Designing a small binder for archaeal translation initiation factor 2 subunit beta

This site, on the beta subunit of archaeal translation initiation factor 2, mixes oily side chains with charged and polar groups across helices, loops and strands. A binder must cover the oily parts without stranding groups that need water or a hydrogen-bond partner.

Target sequence: MKYEEMLKKGRDNLPNSVLNEDRFAIPKIRGHLQGNKTVLSNFLQIADTLGRNPDFMLKYILKELATPGEIKKPLVILGRKVGASKINEKVDSFAKKYVLCKICGKPETKLTKKNRIAFIKCNACGAKYSLN

Starting binder: SKYYKLFRKLDYLLRVFERVRNSKDLNLLRAALKVFKKRVKVLKKLIKSGESEKFIYEFLEIFKAFRKKTKKHIKKVEKEIKKKNQ

The two are predicted to dock like this:
Amino acid sequence: MKYEEMLKKGRDNLPNSVLNEDRFAIPKIRGHLQGNKTVLSNFLQIADTLGRNPDFMLKYILKELATPGEIKKPLVILGRKVGASKINEKVDSFAKKYVLCKICGKPETKLTKKNRIAFIKCNACGAKYSLN
Amino acid sequence: SKYYKLFRKLDYLLRVFERVRNSKDLNLLRAALKVFKKRVKVLKKLIKSGESEKFIYEFLEIFKAFRKKTKKHIKKVEKEIKKKNQ
């Protein structure tokens, strides 16, 4: 049985209500410039939406933006001027790398560490795989 | 319907096969194979418990095929890696 035939047969057996997807949307970063710094007002909310430790997420974002920064609850302060679109780009990259299941694409995942190896466990499809 | 959660899972797994069928990443391929093996077991359990819906039998056949094709693809990718390492 050919690949396309198996997929068509599978989809034909699914109701339309299931074939309609819920789209996962990451909230856009909110913030303002203050002097030579960038103040983010909803970074912690975004980390919570992604189900990830905000310090872990911030470490990734700071490295990708090549800027220092810190959490000053409830805010995040970046050590230079950075536009929202560039920050959103790096949040999207973080989600692709650490949140979205590489197998099914769904965001219902957990990041766990065992014996110094990081794993993604997906509650949607049941996959578990190591991060490189 | 009482099958809504099952239908959602089956849809997700069709997408899994579509994503991994040409992958060269053995880690992802082995993860996908485990998912297909589990779904075969779950569908067989539903049949043994008395569920007789046509779609359950159809998806059992489909995921058996996905399991078989994924096993073959893993072997192919493993052979390709061995040739590169000669």

All structures and binding effects here are a prediction model's estimates, not measurements. Each candidate makes one edit to the reference, the best binder so far, and replaces it only if it fares better.

1. R21V shortens a charged residue in a binder loop. The starting binder has no reliable placement on the target, so the old contacts are unknown. Does the edit weaken the binder's hold? Result: No, the predicted hold is about the same. The placement stays uncertain, leaving no contacts to interpret.

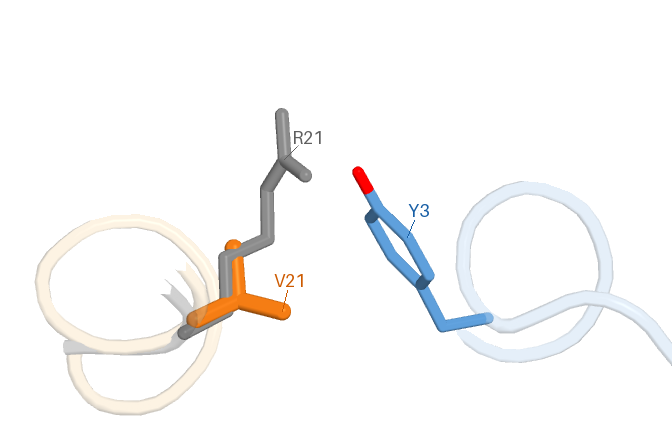
Binder edit R21V is shown with target Y3, with the old side chain gray, the new one orange and target residues blue. These views use one predicted model apiece and draw its polar contacts as dashes; a bond that most other predictions lack is treated as absent in the text.

2. A31E adds an acid to the binder's second helix, where the alanine has no dependable contacts. What is the effect on binding? Result: Neutral, by prediction. The binder still finds no convincing position.

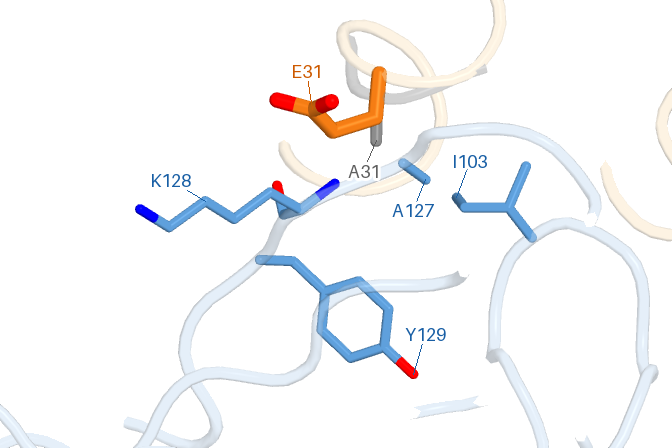
Binder edit A31E is shown with target I103, A127, K128 and Y129.

3. A65M puts a long, oily side chain in the binder's third helix, again with no known contacts to replace. Does affinity stay intact? Result: Yes, computed affinity hardly moves. How the proteins meet remains unresolved.

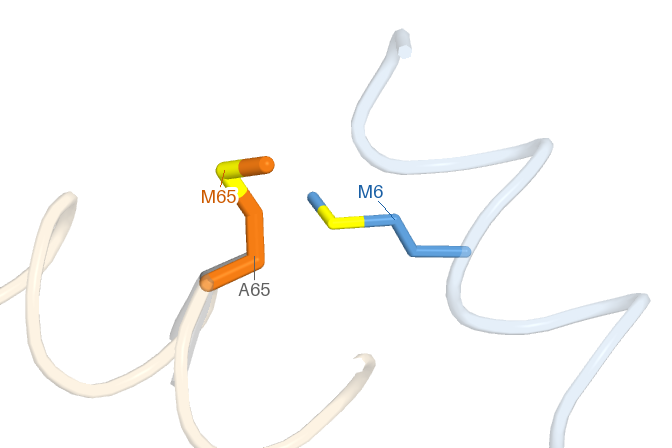
Binder edit A65M is shown with target M6.

4. V16A trims a valine, whose contacts are also uncertain, in the binder's first helix. Would this hurt how the binder sticks? Result: No, it is predicted to help greatly, and this candidate becomes the reference. The binder now has a defined position, with its A16 against target I103 and C104. Alanine probably fits beside this loop where branched valine crowds it, and it also favors helix formation.

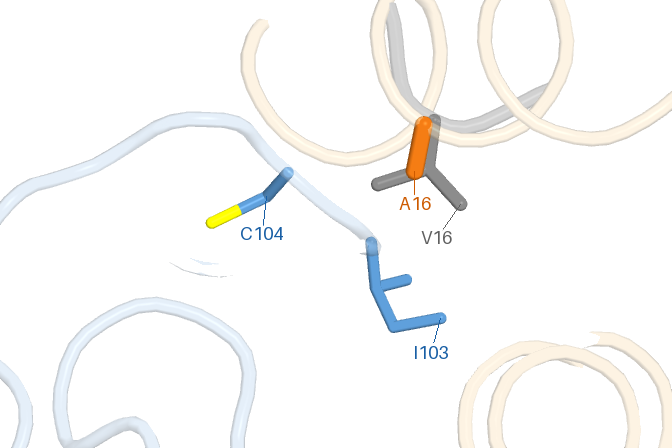
Binder edit V16A is shown with target I103 and C104.

5. D11Y replaces a first-helix aspartate that rests against target L14 and V18. Is the hold reduced? Result: No, the modelled hold is essentially unchanged. Tyrosine keeps those neighbors and reaches target L19. Elsewhere, binder R19 gains a hydrogen bond to the target C104 backbone, while packing against target A124 and N13 thins. The gains and losses may cancel.

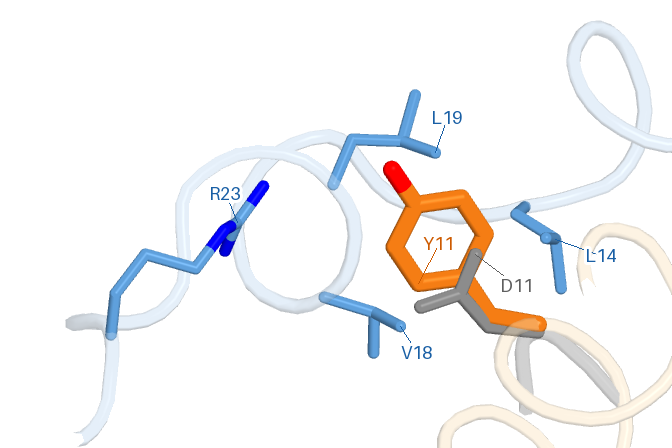
Binder edit D11Y is shown with target L14, V18, L19 and R23.

6. A65G removes a third-helix methyl group that only grazes target M6. What does this do to binding? Result: The expected effect is neutral. Glycine also just brushes target M6, suggesting that this position bears little of the interface.

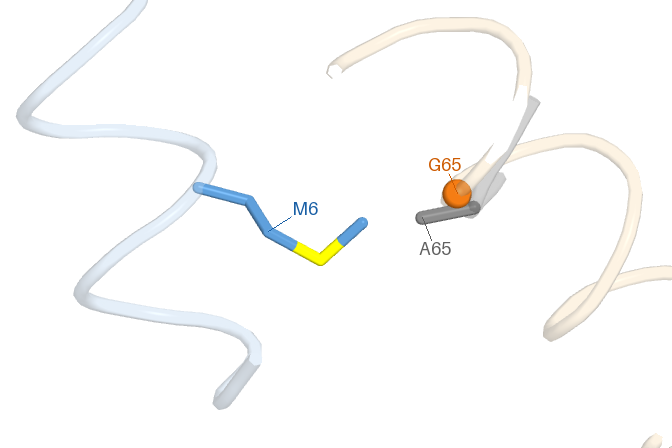
Binder edit A65G is shown with target M6.

7. K69E reverses the charge of a third-helix lysine lying against target M6. Is affinity preserved? Result: Yes, predicted affinity is about level. Glutamate lies against target Y3 instead, so the sign of the charge seems to matter little here.

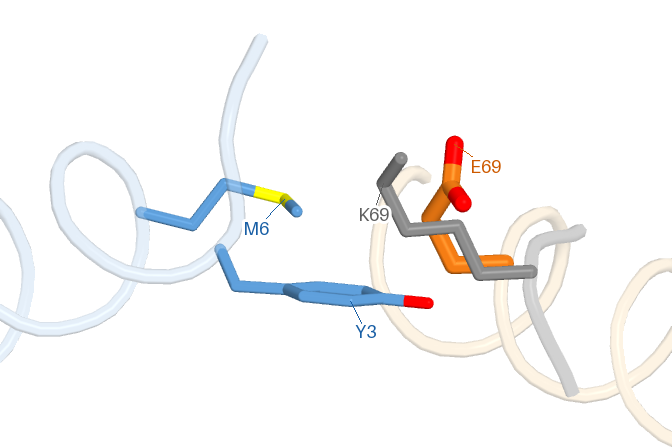
Binder edit K69E is shown with target Y3 and M6.

8. F7Q swaps a first-helix ring, nestled against target L14, P15 and V18, for a polar amide. Would sticking suffer? Result: No, it is predicted to improve, giving a new reference. Glutamine keeps the same neighbors. Binder R19 gains packing and a backbone hydrogen bond at target C104, and binder F66 meets target Y3, though some packing elsewhere is lost. The slimmer, flexible side chain may let the helix settle better.

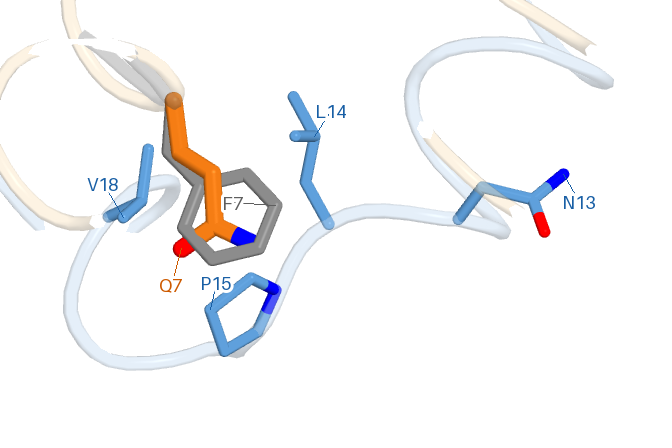
Binder edit F7Q is shown with target N13, L14, P15 and V18.

9. R19N shortens a first-helix arginine that hydrogen-bonds to the backbone of target I103 and C104 and leans on C104. Does the hold weaken? Result: Yes, the computed hold is reduced, so the reference stays. Asparagine only skims target K102 and I103. Losing the loop's backbone bonds is the likely cost in this setting, despite a new bond from binder Y12 to target E21.

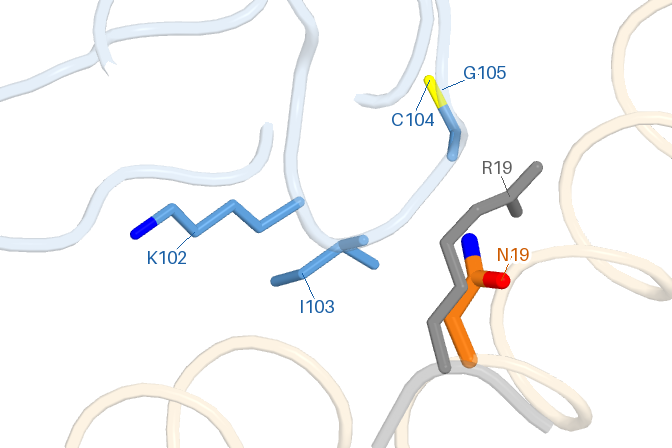
Binder edit R19N is shown with target K102, I103, C104 and G105.

10. L14Y enlarges a first-helix leucine that sits against target L7, G10 and R11 while its backbone hydrogen-bonds to target Y3. What is the effect on binding? Result: Strongly negative in the prediction, and the edit is dropped. Tyrosine bonds to the target L7 backbone but loses the G10 contact and the Y3 bond. Glycine leaves a shallow hollow on the target helix, which probably suits leucine better than a long, rigid ring.

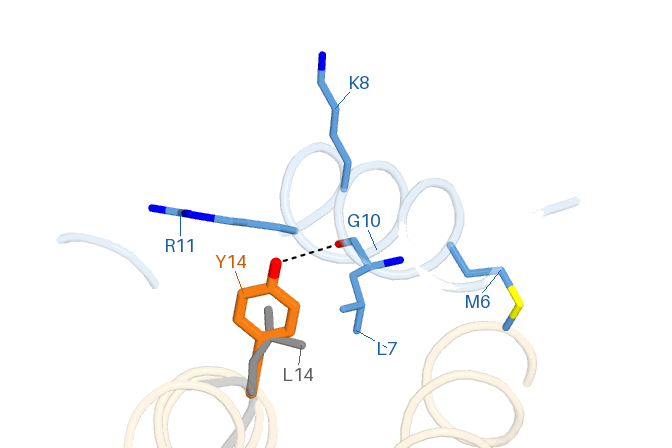
Binder edit L14Y is shown with target L7, G10 and R11.

11. N27D charges a second-helix asparagine that touches target S130 and hydrogen-bonds to its side chain and backbone. Does affinity remain as it was? Result: No, modelled affinity actually rises, and this becomes the reference. Aspartate keeps the bonds and now rests against target Y129. A carboxylate may accept hydrogen bonds from the serine hydroxyl and backbone NH more strongly than a neutral amide does.

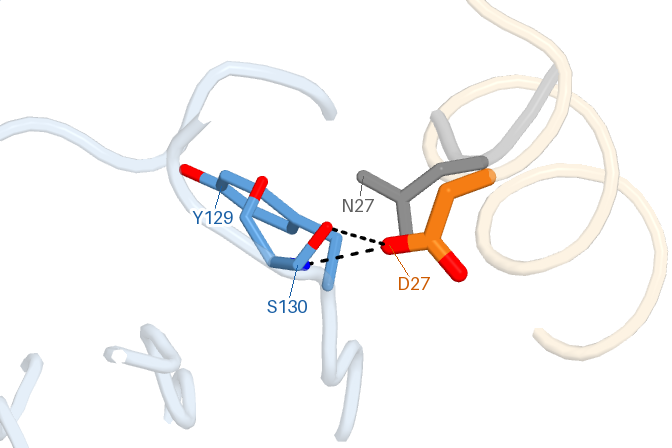
Binder edit N27D is shown with target Y129 and S130.

12. F59Q replaces a third-helix ring that covers target G10 and L14. Would the binder stick less well? Result: No, little real effect is expected. Glutamine hydrogen-bonds to target N13 and the G10 backbone. Binder E58 also bonds to target N13 but loses its salt bridge to target K9. The new polar bonds appear to offset the losses.

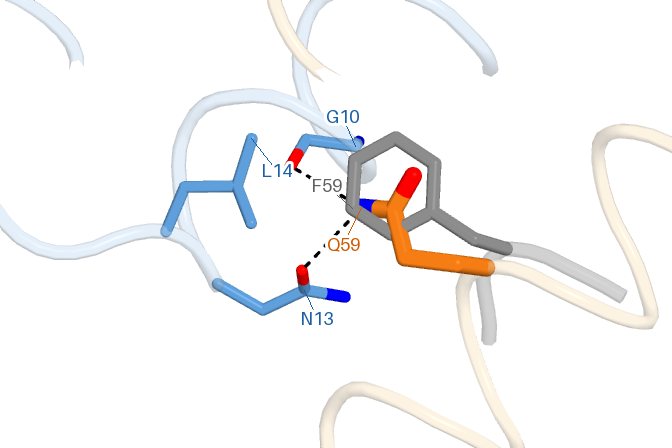
Binder edit F59Q is shown with target G10, N13 and L14.

13. K69F puts a ring in place of the third-helix lysine, which in this reference only brushes target M1 and M6. Is the hold loosened? Result: Yes, the predicted hold falls sharply, and the edit is discarded. Phenylalanine finds no lasting partner, while binder L14 and E18 lose their contacts with target Y3. Since glutamate was tolerated, this edge may prefer a flexible, water-friendly residue, though the ring's own contacts do not explain so large a drop.

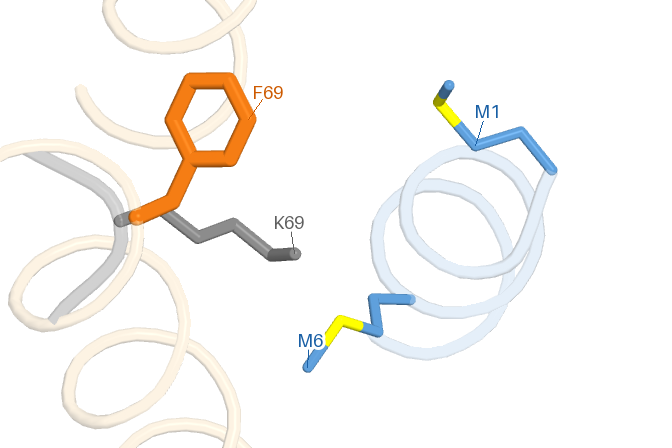
Binder edit K69F is shown with target M1 and M6.

14. R19N returns, now on the reference carrying N27D, where the arginine still bonds to the backbone of target I103 and C104. What is the effect this time? Result: Neutral, as computed, so arginine stays. Asparagine here keeps the bond to target I103, and binder V20 gains contact with that residue. Holding on to the loop backbone may be what separates this from candidate 9.

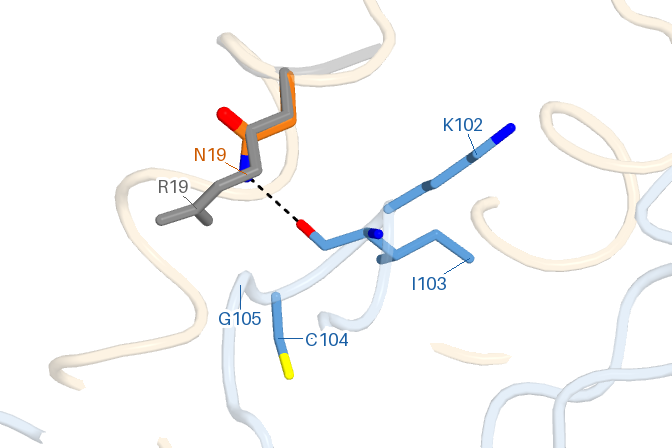
Binder edit R19N is shown with target K102, I103, C104 and G105.

15. D11L makes the first-helix aspartate beside target L14 and V18 oily. Does affinity survive intact? Result: No, predicted affinity drops, and aspartate is retained. Leucine reaches target L19, as tyrosine did, but target E21 loses its salt bridge to binder R8 and its hydrogen bond to binder Y4. Extra packing brings no net gain in either variant, and the lost E21 contacts plausibly tip this one downward.

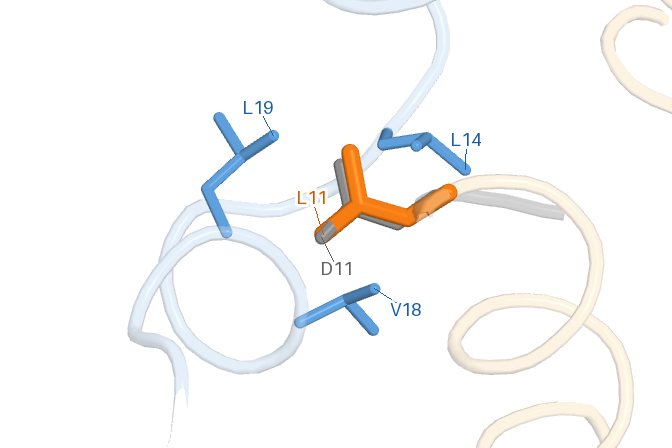
Binder edit D11L is shown with target L14, V18 and L19.

16. I62T places a smaller, polar residue where a third-helix isoleucine presses on target M6. Would this hurt sticking? Result: Yes, it is predicted to hurt badly, and isoleucine stays. Threonine scarcely reaches target M6. Farther away, binder K9 loses its bond to the target A124 backbone and binder Y12 leaves target C104. The oily contact probably helps seat the whole binder.

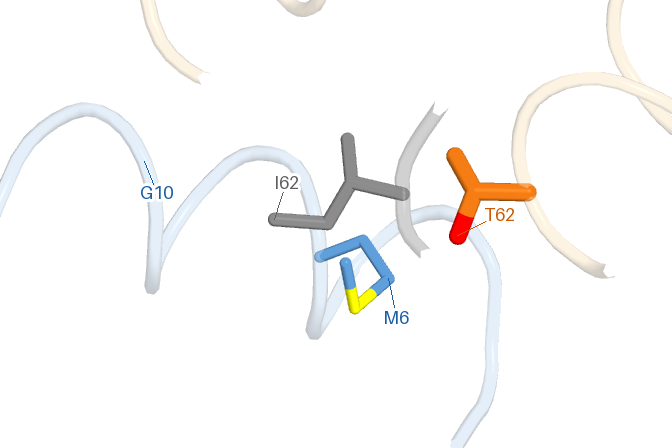
Binder edit I62T is shown with target M6 and G10.

The best design is candidate 11, carrying F7Q+V16A+N27D. Its predicted binding is far better than the start's, and its interface is modelled with confidence.

Final binder: SKYYKLQRKLDYLLRAFERVRNSKDLDLLRAALKVFKKRVKVLKKLIKSGESEKFIYEFLEIFKAFRKKTKKHIKKVEKEIKKKNQ

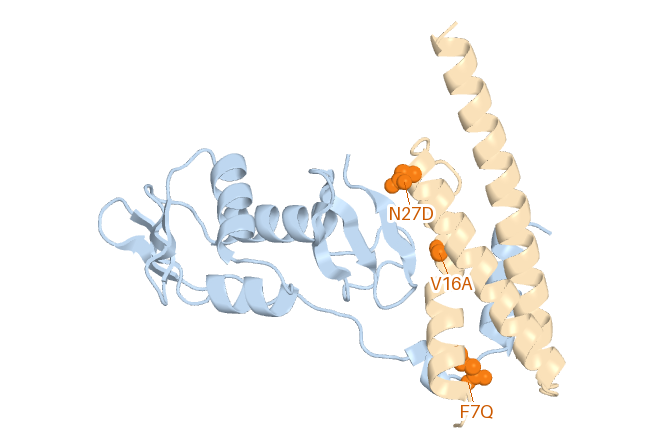
The whole final complex is shown with the target pale blue, the binder pale orange and the side chains that differ from the start as orange spheres.

What does this target want from a binder? Along the target helix bearing M6, L7 and G10, the predictions favor close-fitting oily side chains: leucine at binder position 14 and isoleucine at 62. Beside target I103 and C104, they favor small alanine at binder 16 and a hydrogen-bond donor at 19 that reaches the loop backbone, with arginine the safer choice. Aspartate is preferred at binder 27 against target S130, and glutamine over phenylalanine at binder 7. Binder Y4 and R8, which hold target E21, look worth preserving, although neither is edited directly.

The predictions tolerate glycine at binder 65, glutamine at 59, tyrosine at 11 and either charge at 69. They advise against valine at binder 16, tyrosine at 14, threonine at 62, phenylalanine at 69 and leucine at 11. On this surface, fit and well-placed hydrogen bonds appear to count for more than added oily bulk.